Designing a minibinder for a bacterial effector binding domain

The target is a Lactobacillales protein containing a bacterial transcription activator effector binding domain, and the sequence used may be just one domain of it. Its site includes a helical face bearing histidine, asparagine and tryptophan, along with neighboring strands and loops.

Target sequence: MEKITIQNGKVLKLANVLIKKLYSVTLLELDEAINQMMQFIDVTGIQTCGPLITHVKGTYLTASGEVSVDYDIMIQTIGLTHIAGYDVKETYKTGKCLYTHFDGVVDDFHFAQNKLALYAWENEILTTGEEYIVYMENDGFHLIADIFRPLK

Starting binder, 94 residues: MDPEIEELYDLIFELLAETAEQEEDRELAEILKEIRKQDADEARLTQLLLEILLNIQAQKLIRDEGVQFQKQKKKYKPDENAPGRDPDDVTDPQ

Here is the predicted structure of the unmutated complex.
């Protein structure tokens, strides 16, 4: 329902990022991995400062017709320099991206994602196929998120 | 023309069309109708369809399977994510 406003040239910049890298996972495996990372953060007491951020690096079609993805799960931390099983980056910066802000019901989120991808196609803007999502609010019904699609 | 790319295009298109009908997603149906009219680089169209398929399959899992991708107890607003910072402030100058 909410109309989206698309901006070109936005950059996502993060500090002290804890990263879990996933390779060729299904969407169910991705959901499990996110839950495991959030549990790990809770149990170990890692201090975070900001929302969960996801990064789709590549998308593939499996023989079953389901997609699989190369995917990073990211969150900014306070003071973390190293932890086994994860990458930690003091600074993280994308190149220029197409950008939109979404504020609506969860069921409509795919519309915003698809409109951003279609906008790039319609305007002959080459993107990498990657996508970053910054999840500012997600209570299972209402979602507030920023969507970034890197330019080539 | 690469027949493997054409086969992939057709498969993804059919998967998306079935989803649009089952979910009564009129917006997806209109997108697919517009894409079907394109006389363009099949590789680029196939990639676009694959990206759309990702978004649609993720949404379907949320709806049908109760998957909650990144459901969070805490809400992040510009003033709540970091003192004196908007979430947009992590997106350095544009």
């Amino acid at each position: 329902m909410e109309k989206i406003t698309i901006q070109n040239g936005k950059v996502l910049k993060l500090a002290n990022v804890l990263i879990k890298k996933l390779y060729s996972v299904t969407l169910l495996e991705l959901d499990e991995a996110i839950n495991q990372m959030m549990q790990f953060i809770d149990v170990t007491g890692i201090q975070t400062c900001g929302p969960l951020i996801t990064h789709v690096k590549g998308t593939y079609l499996t023989a079953s017709g389901e997609v699989s993805v190369d995917y990073d799960i990211m969150i900014q931390t306070i003071g973390l320099t190293h932890i086994a099983g994860y990458d930690v980056k003091e600074t993280y910066k994308t190149g220029k991206c197409l950008y939109t802000h979404f504020d609506g019901v969860v069921d409509d989120f795919h519309f915003a994602q698809n409109k951003l991808a279609l906008y790039a196609w319609e305007n002959e803007i080459l993107t990498t196929g990657e996508e970053y999502i910054v999840y500012m609010e997600n209570d299972g019904f209402h979602l507030i998120a920023d969507i970034f699609r890197p330019l080539k | 023309m690469d027949p493997e790319i054409e086969e992939l295009y057709d498969l993804i298109f059919e998967l998306l069309a079935e989803t649009a009908e089952q979910e009564e997603d009129r917006e997806l149906a209109e997108i697919l109708k517009e894409i079907r009219k394109q006389d363009a680089d099949e590789a680029r169209l196939t990639q676009l369809l694959l990206e759309i398929l990702l978004n649609i399959q993720a949404q379907k899992l949320i709806r049908d399977e109760g998957v909650q991708f990144q459901k969070q107890k805490k809400k992040y607003k510009p003033d709540e994510n970091a003192p004196g910072r908007d979430p947009d402030d992590v997106t350095d100058p544009q």

The binder meets the site mainly through its third helix and the long loop that follows. All structures and effects on binding described here are computed, not measured. Each mutant is made from and compared with the working design, the best variant up to that point.

What does V67K do to a binder loop valine that rests against target Asp31? Predicted binding is essentially unchanged, and the edit is not kept. The pose shifts, bringing the lysine against target Phe141, and the contacts gained and lost elsewhere may cancel out.

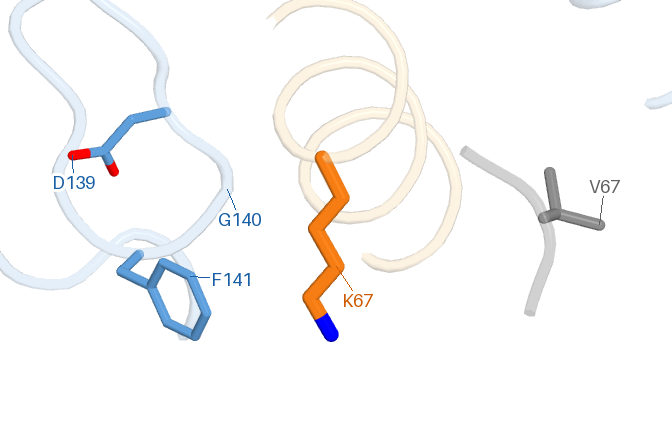
V67K near target Asp139, Gly140 and Phe141, with the old binder laid onto the new pose, the old side chain gray, the new one orange and target residues blue. In every panel, a dashed line is a polar contact in that particular model; the description keeps to bonds found in a majority of the models.

How does L54V fare in the third helix, where binder Leu54 touches target Leu27, Val56, Thr59, Val67 and Val69? It is predicted to weaken binding, so leucine stays. Valine reaches only target Thr59 and Val67 and is probably too short to fill this largely hydrophobic patch.

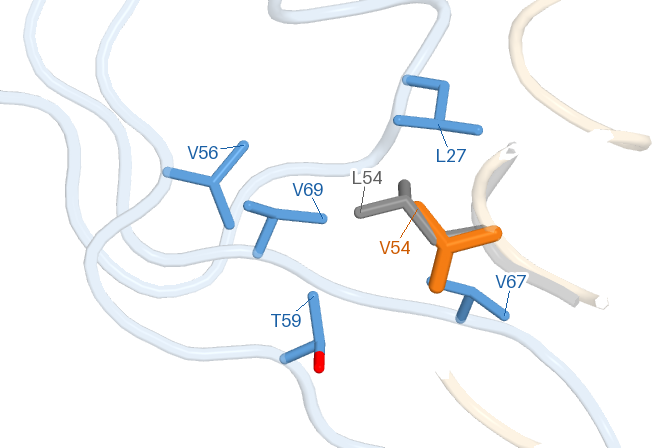
L54V with target Leu27, Val56, Thr59, Val67 and Val69.

What about L48P, at a third-helix leucine lying against target Ala117, Leu118 and Trp121? This mutant is a far poorer predicted binder and is dropped. No reliable pose emerges. Proline lacks the backbone NH that a helix uses for hydrogen bonding, so it likely distorts the helix as well as removing hydrophobic contact.

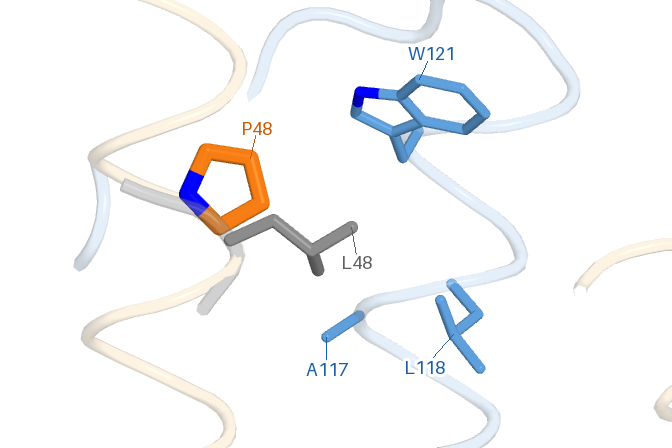
L48P with target Ala117, Leu118 and Trp121.

Does N81W matter, at a binder loop asparagine that grazes target Cys49, Gly50 and Pro51? It is predicted to be tolerated, without benefit, and is not adopted. Tryptophan meets target Pro51 and Val134, and its backbone hydrogen-bonds to target Gln76. The contacts do not explain why this brings no gain.

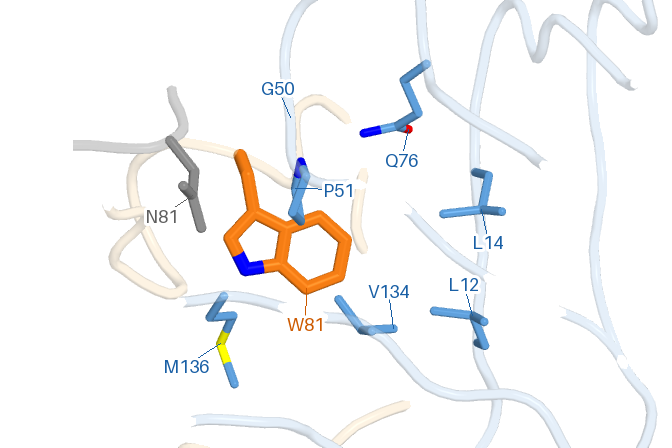
N81W with target Pro51, Gln76, Val134 and their neighbors.

What follows from I52Y, at a third-helix isoleucine sitting against target Asn114? The edit is computed to be strongly unfavorable, and isoleucine remains. The binder can no longer be placed with confidence, perhaps because a large aromatic ring does not fit so close to the target helix.

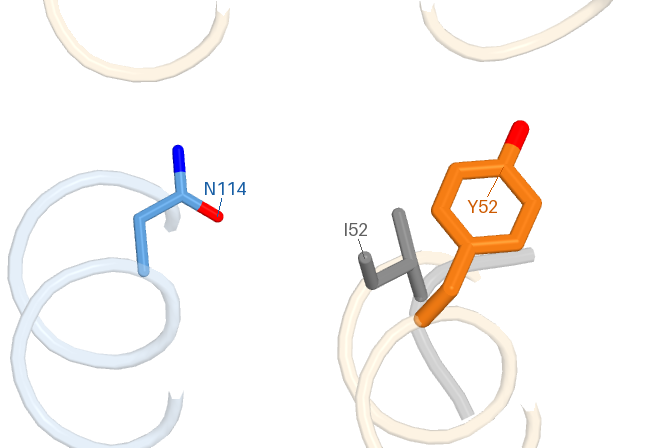
I52Y with target Asn114.

How does L54M compare with the leucine that spans target Leu27, Val56, Thr59, Val67 and Val69? It is predicted to be damaging and is set aside. Methionine keeps the strand contacts but, like valine, loses target Leu27. Leucine's shape probably fits better than either, although that contact alone may not explain it, since V67K also loses it without penalty.

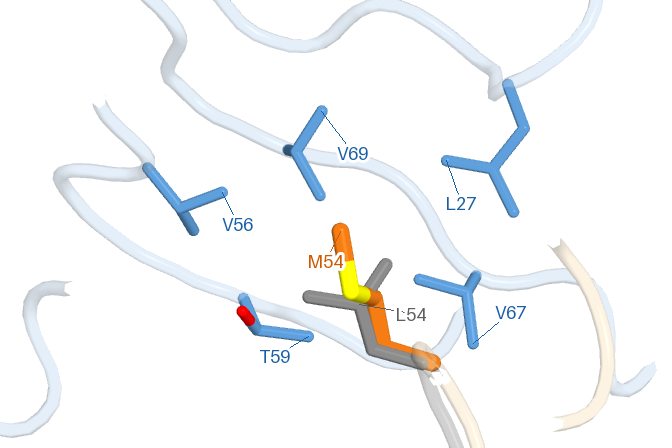
L54M with target Leu27, Val56, Thr59, Val67 and Val69.

What is the effect of Q72N, at a binder loop glutamine hydrogen-bonded to the backbone of target Tyr135 and Asn138? It is computed to be about neutral, so glutamine stays. The shorter residue loses the Tyr135 bond, and binder Phe69 loses its backbone bond to target Asn138. The backbone pairing of position 72 with Asn138 survives and may suffice to hold the loop.

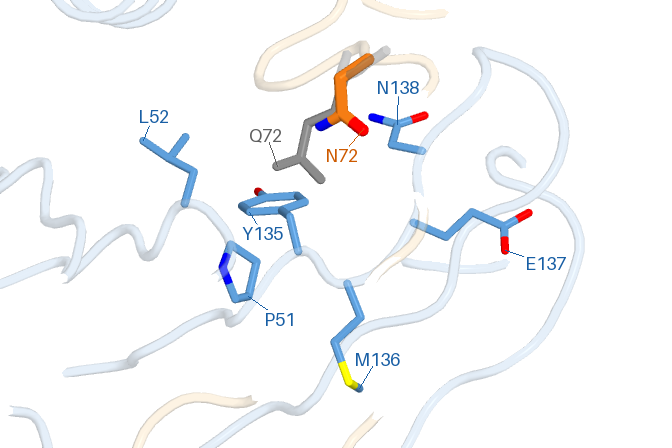
Q72N with target Tyr135, Asn138 and nearby residues.

And K71P, at a binder loop lysine leaning on target Asp139? Predicted binding hardly moves, and the working design is unchanged. Proline only brushes target Asn138, and binder Phe69 again loses its bond to that residue. This loop position presumably accommodates proline more easily than helical position 48.

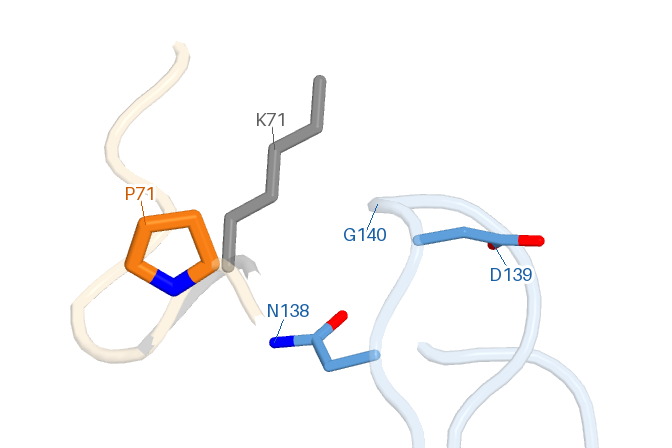
K71P with target Asn138, Asp139 and Gly140.

What does Q70F do where the binder's loop glutamine contacts target Ile34, Leu52 and Tyr135? The mutant is a comparable predicted binder and is not carried forward. Phenylalanine retains those contacts and adds target Thr54 and a backbone hydrogen bond to target Asn138. Extra side-chain packing appears to count for little here.

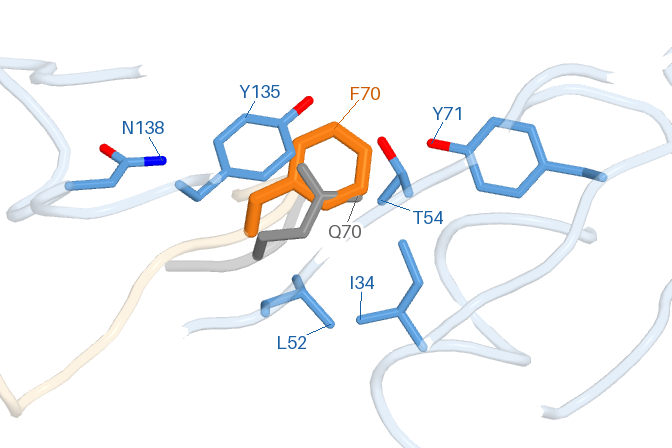
Q70F with target Ile34, Leu52, Thr54, Tyr71, Tyr135 and Asn138.

What does Q70G do to that same glutamine, set against target Ile34, Leu52 and Tyr135? It is predicted to strengthen binding, and this mutant becomes the working design. Glycine itself makes scant contact, but binder Gln68 gains a backbone hydrogen bond to target Asn138, and binder Gln72 bonds to the backbone of target Leu52. Binder Leu54 loses contact with target Val67. Since phenylalanine changes little, the benefit may come from glycine's backbone freedom, which could let its neighbors settle against the target.

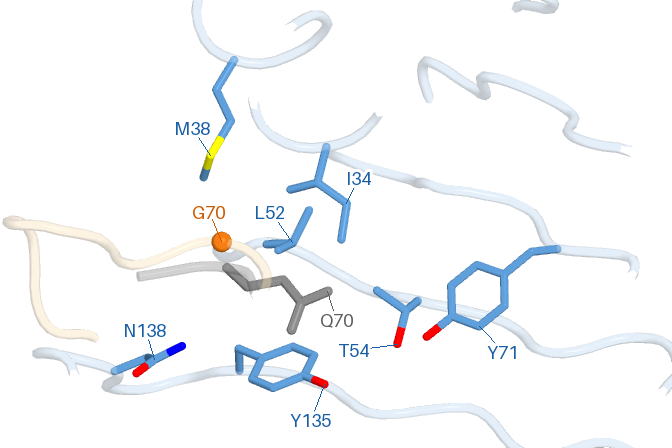
Q70G with target Ile34, Met38, Leu52, Tyr135, Asn138 and their neighbors.

How does L61Y play out at a third-helix leucine touching target Leu27 and Leu28? It is computed to be unfavorable, so leucine is retained. Tyrosine touches both target leucines and adds a hydrogen bond to target Glu66. The contacts offer no clear explanation, though a flat, partly polar ring may suit this aliphatic surface less well.

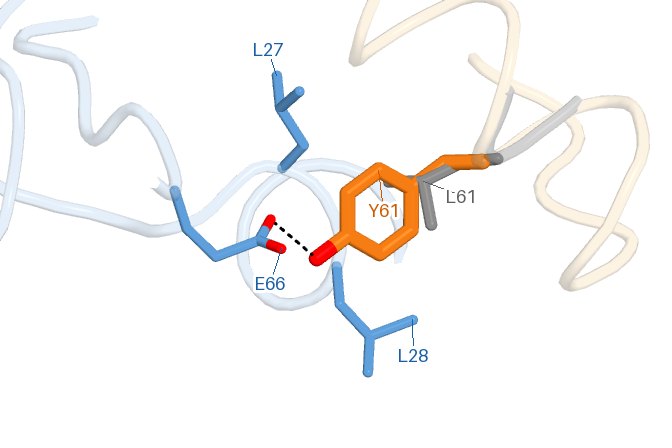
L61Y with target Leu27, Leu28 and Glu66.

What comes of D92F, at an aspartate in the binder's tail with no lasting target contact? The edit is predicted to be advantageous, making Q70G+D92F the working design. Phenylalanine lies against target Pro51, Val134 and Met136, with a backbone hydrogen bond to target Gln76. Binder Pro87 and Asp88 gain backbone bonds to target Lys10 and Val11, respectively, and binder Asp89 meets target Lys13. The ring probably anchors the tail on a hydrophobic patch, helping it align with the target strand.

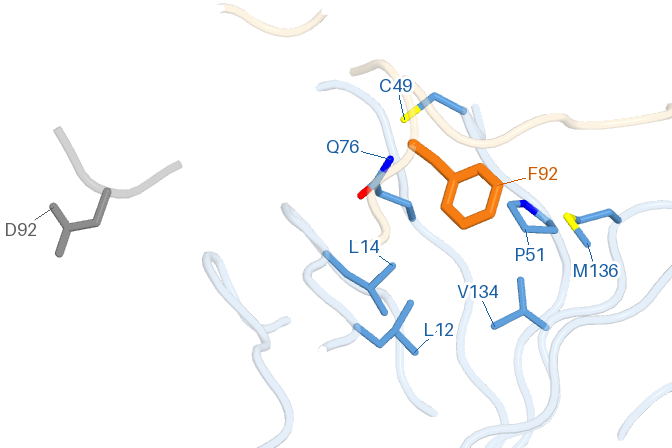
D92F near target Pro51, Gln76, Val134 and Met136, with the old binder laid onto the new pose.

Does I56L make a difference at a third-helix isoleucine in contact with target His110? The result is a poorer predicted binder, and the edit is discarded. Leucine still touches His110, so the contacts leave the loss unexplained. The different branching of the side chain may matter.

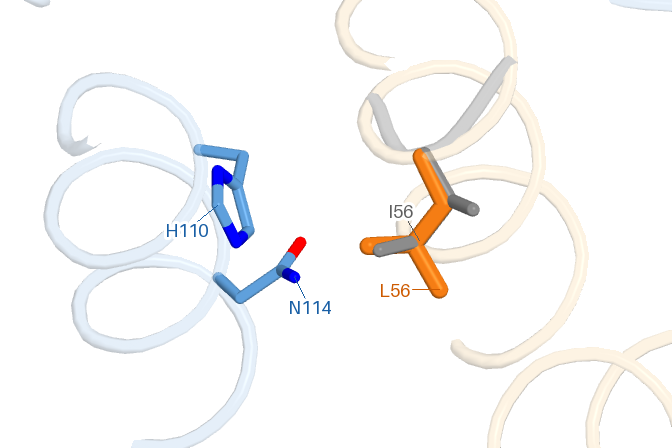
I56L with target His110 and Asn114.

What happens with E27R, at a second-helix glutamate resting on target Phe111? It is computed to be favorable and joins the working design. Arginine has no persistent target contact, but the surrounding interface rearranges. Binder Glu24 takes over at target Phe111, while binder Glu7 and Leu11 reach target Leu61 and Gly65, respectively. Binder Leu15 leaves those two residues, and binder Gln38 leaves target Trp121. The gain is probably indirect, arising from repositioned helices or a better charge match with an acidic target.

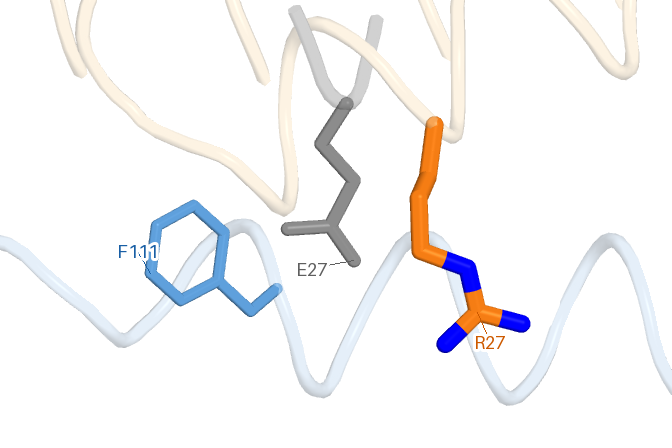
E27R with target Phe111.

What happens with E4R, at a first-helix glutamate that skims target Leu61? It is predicted to leave binding much the same and is not kept. Arginine finds no steady partner. Binder Gln68 gains contact with target Gly140 while binder Leu50 loses target Tyr60, and position 4 seems too peripheral to matter much.

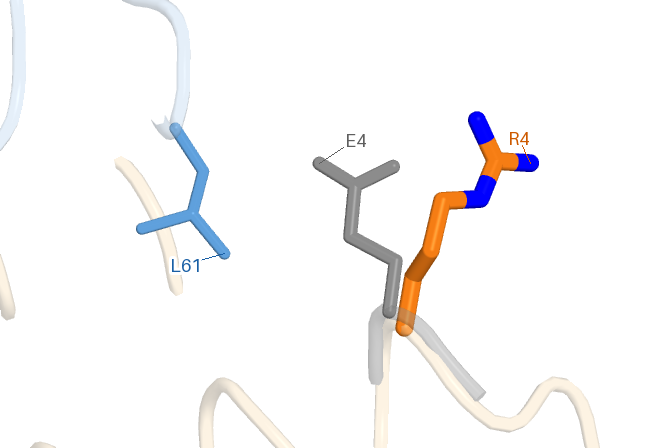
E4R with target Leu61.

The best variant overall is E27R+Q70G+D92F, a far better predicted binder than the start, with a confidently modelled interface.

Final sequence: MDPEIEELYDLIFELLAETAEQEEDRRLAEILKEIRKQDADEARLTQLLLEILLNIQAQKLIRDEGVQFGKQKKKYKPDENAPGRDPDDVTFPQ

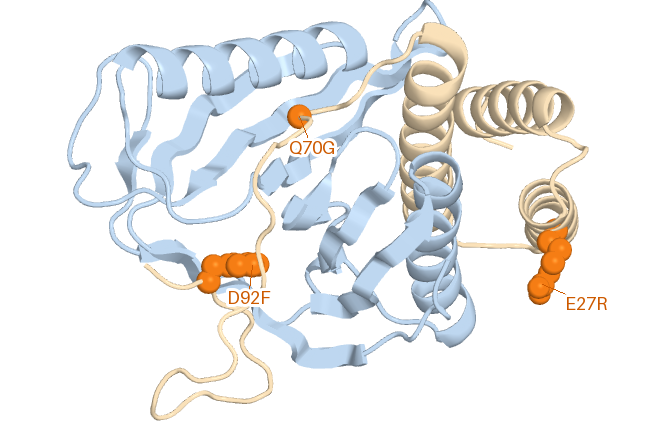
The whole final complex, with the target pale blue, the binder pale orange and side chains that differ from the start as orange spheres.

What, then, does this target want from a binder? The predictions favor an intact third helix with closely fitted aliphatic side chains: Leu48 against target Ala117, Leu118 and Trp121, Ile52 against target Asn114, Leu54 in the patch around target Val56, and Leu61 against target Leu27 and Leu28. They also prefer isoleucine to leucine at binder position 56. Polar contacts, untested by edits, accompany this core, including binder Glu51 with target Arg149 and binder Asn55 with target Gln113 and Asn114.

Beyond that helix, the predictions favor glycine at binder position 70, backbone hydrogen bonds around target Asn138 and Val11, a hydrophobic ring at 92, and arginine over glutamate at 27. They argue against proline at 48, tyrosine at 52 or 61, and even conservative replacements at 54. Added contacts alone, as with N81W and Q70F, do not assure stronger predicted binding.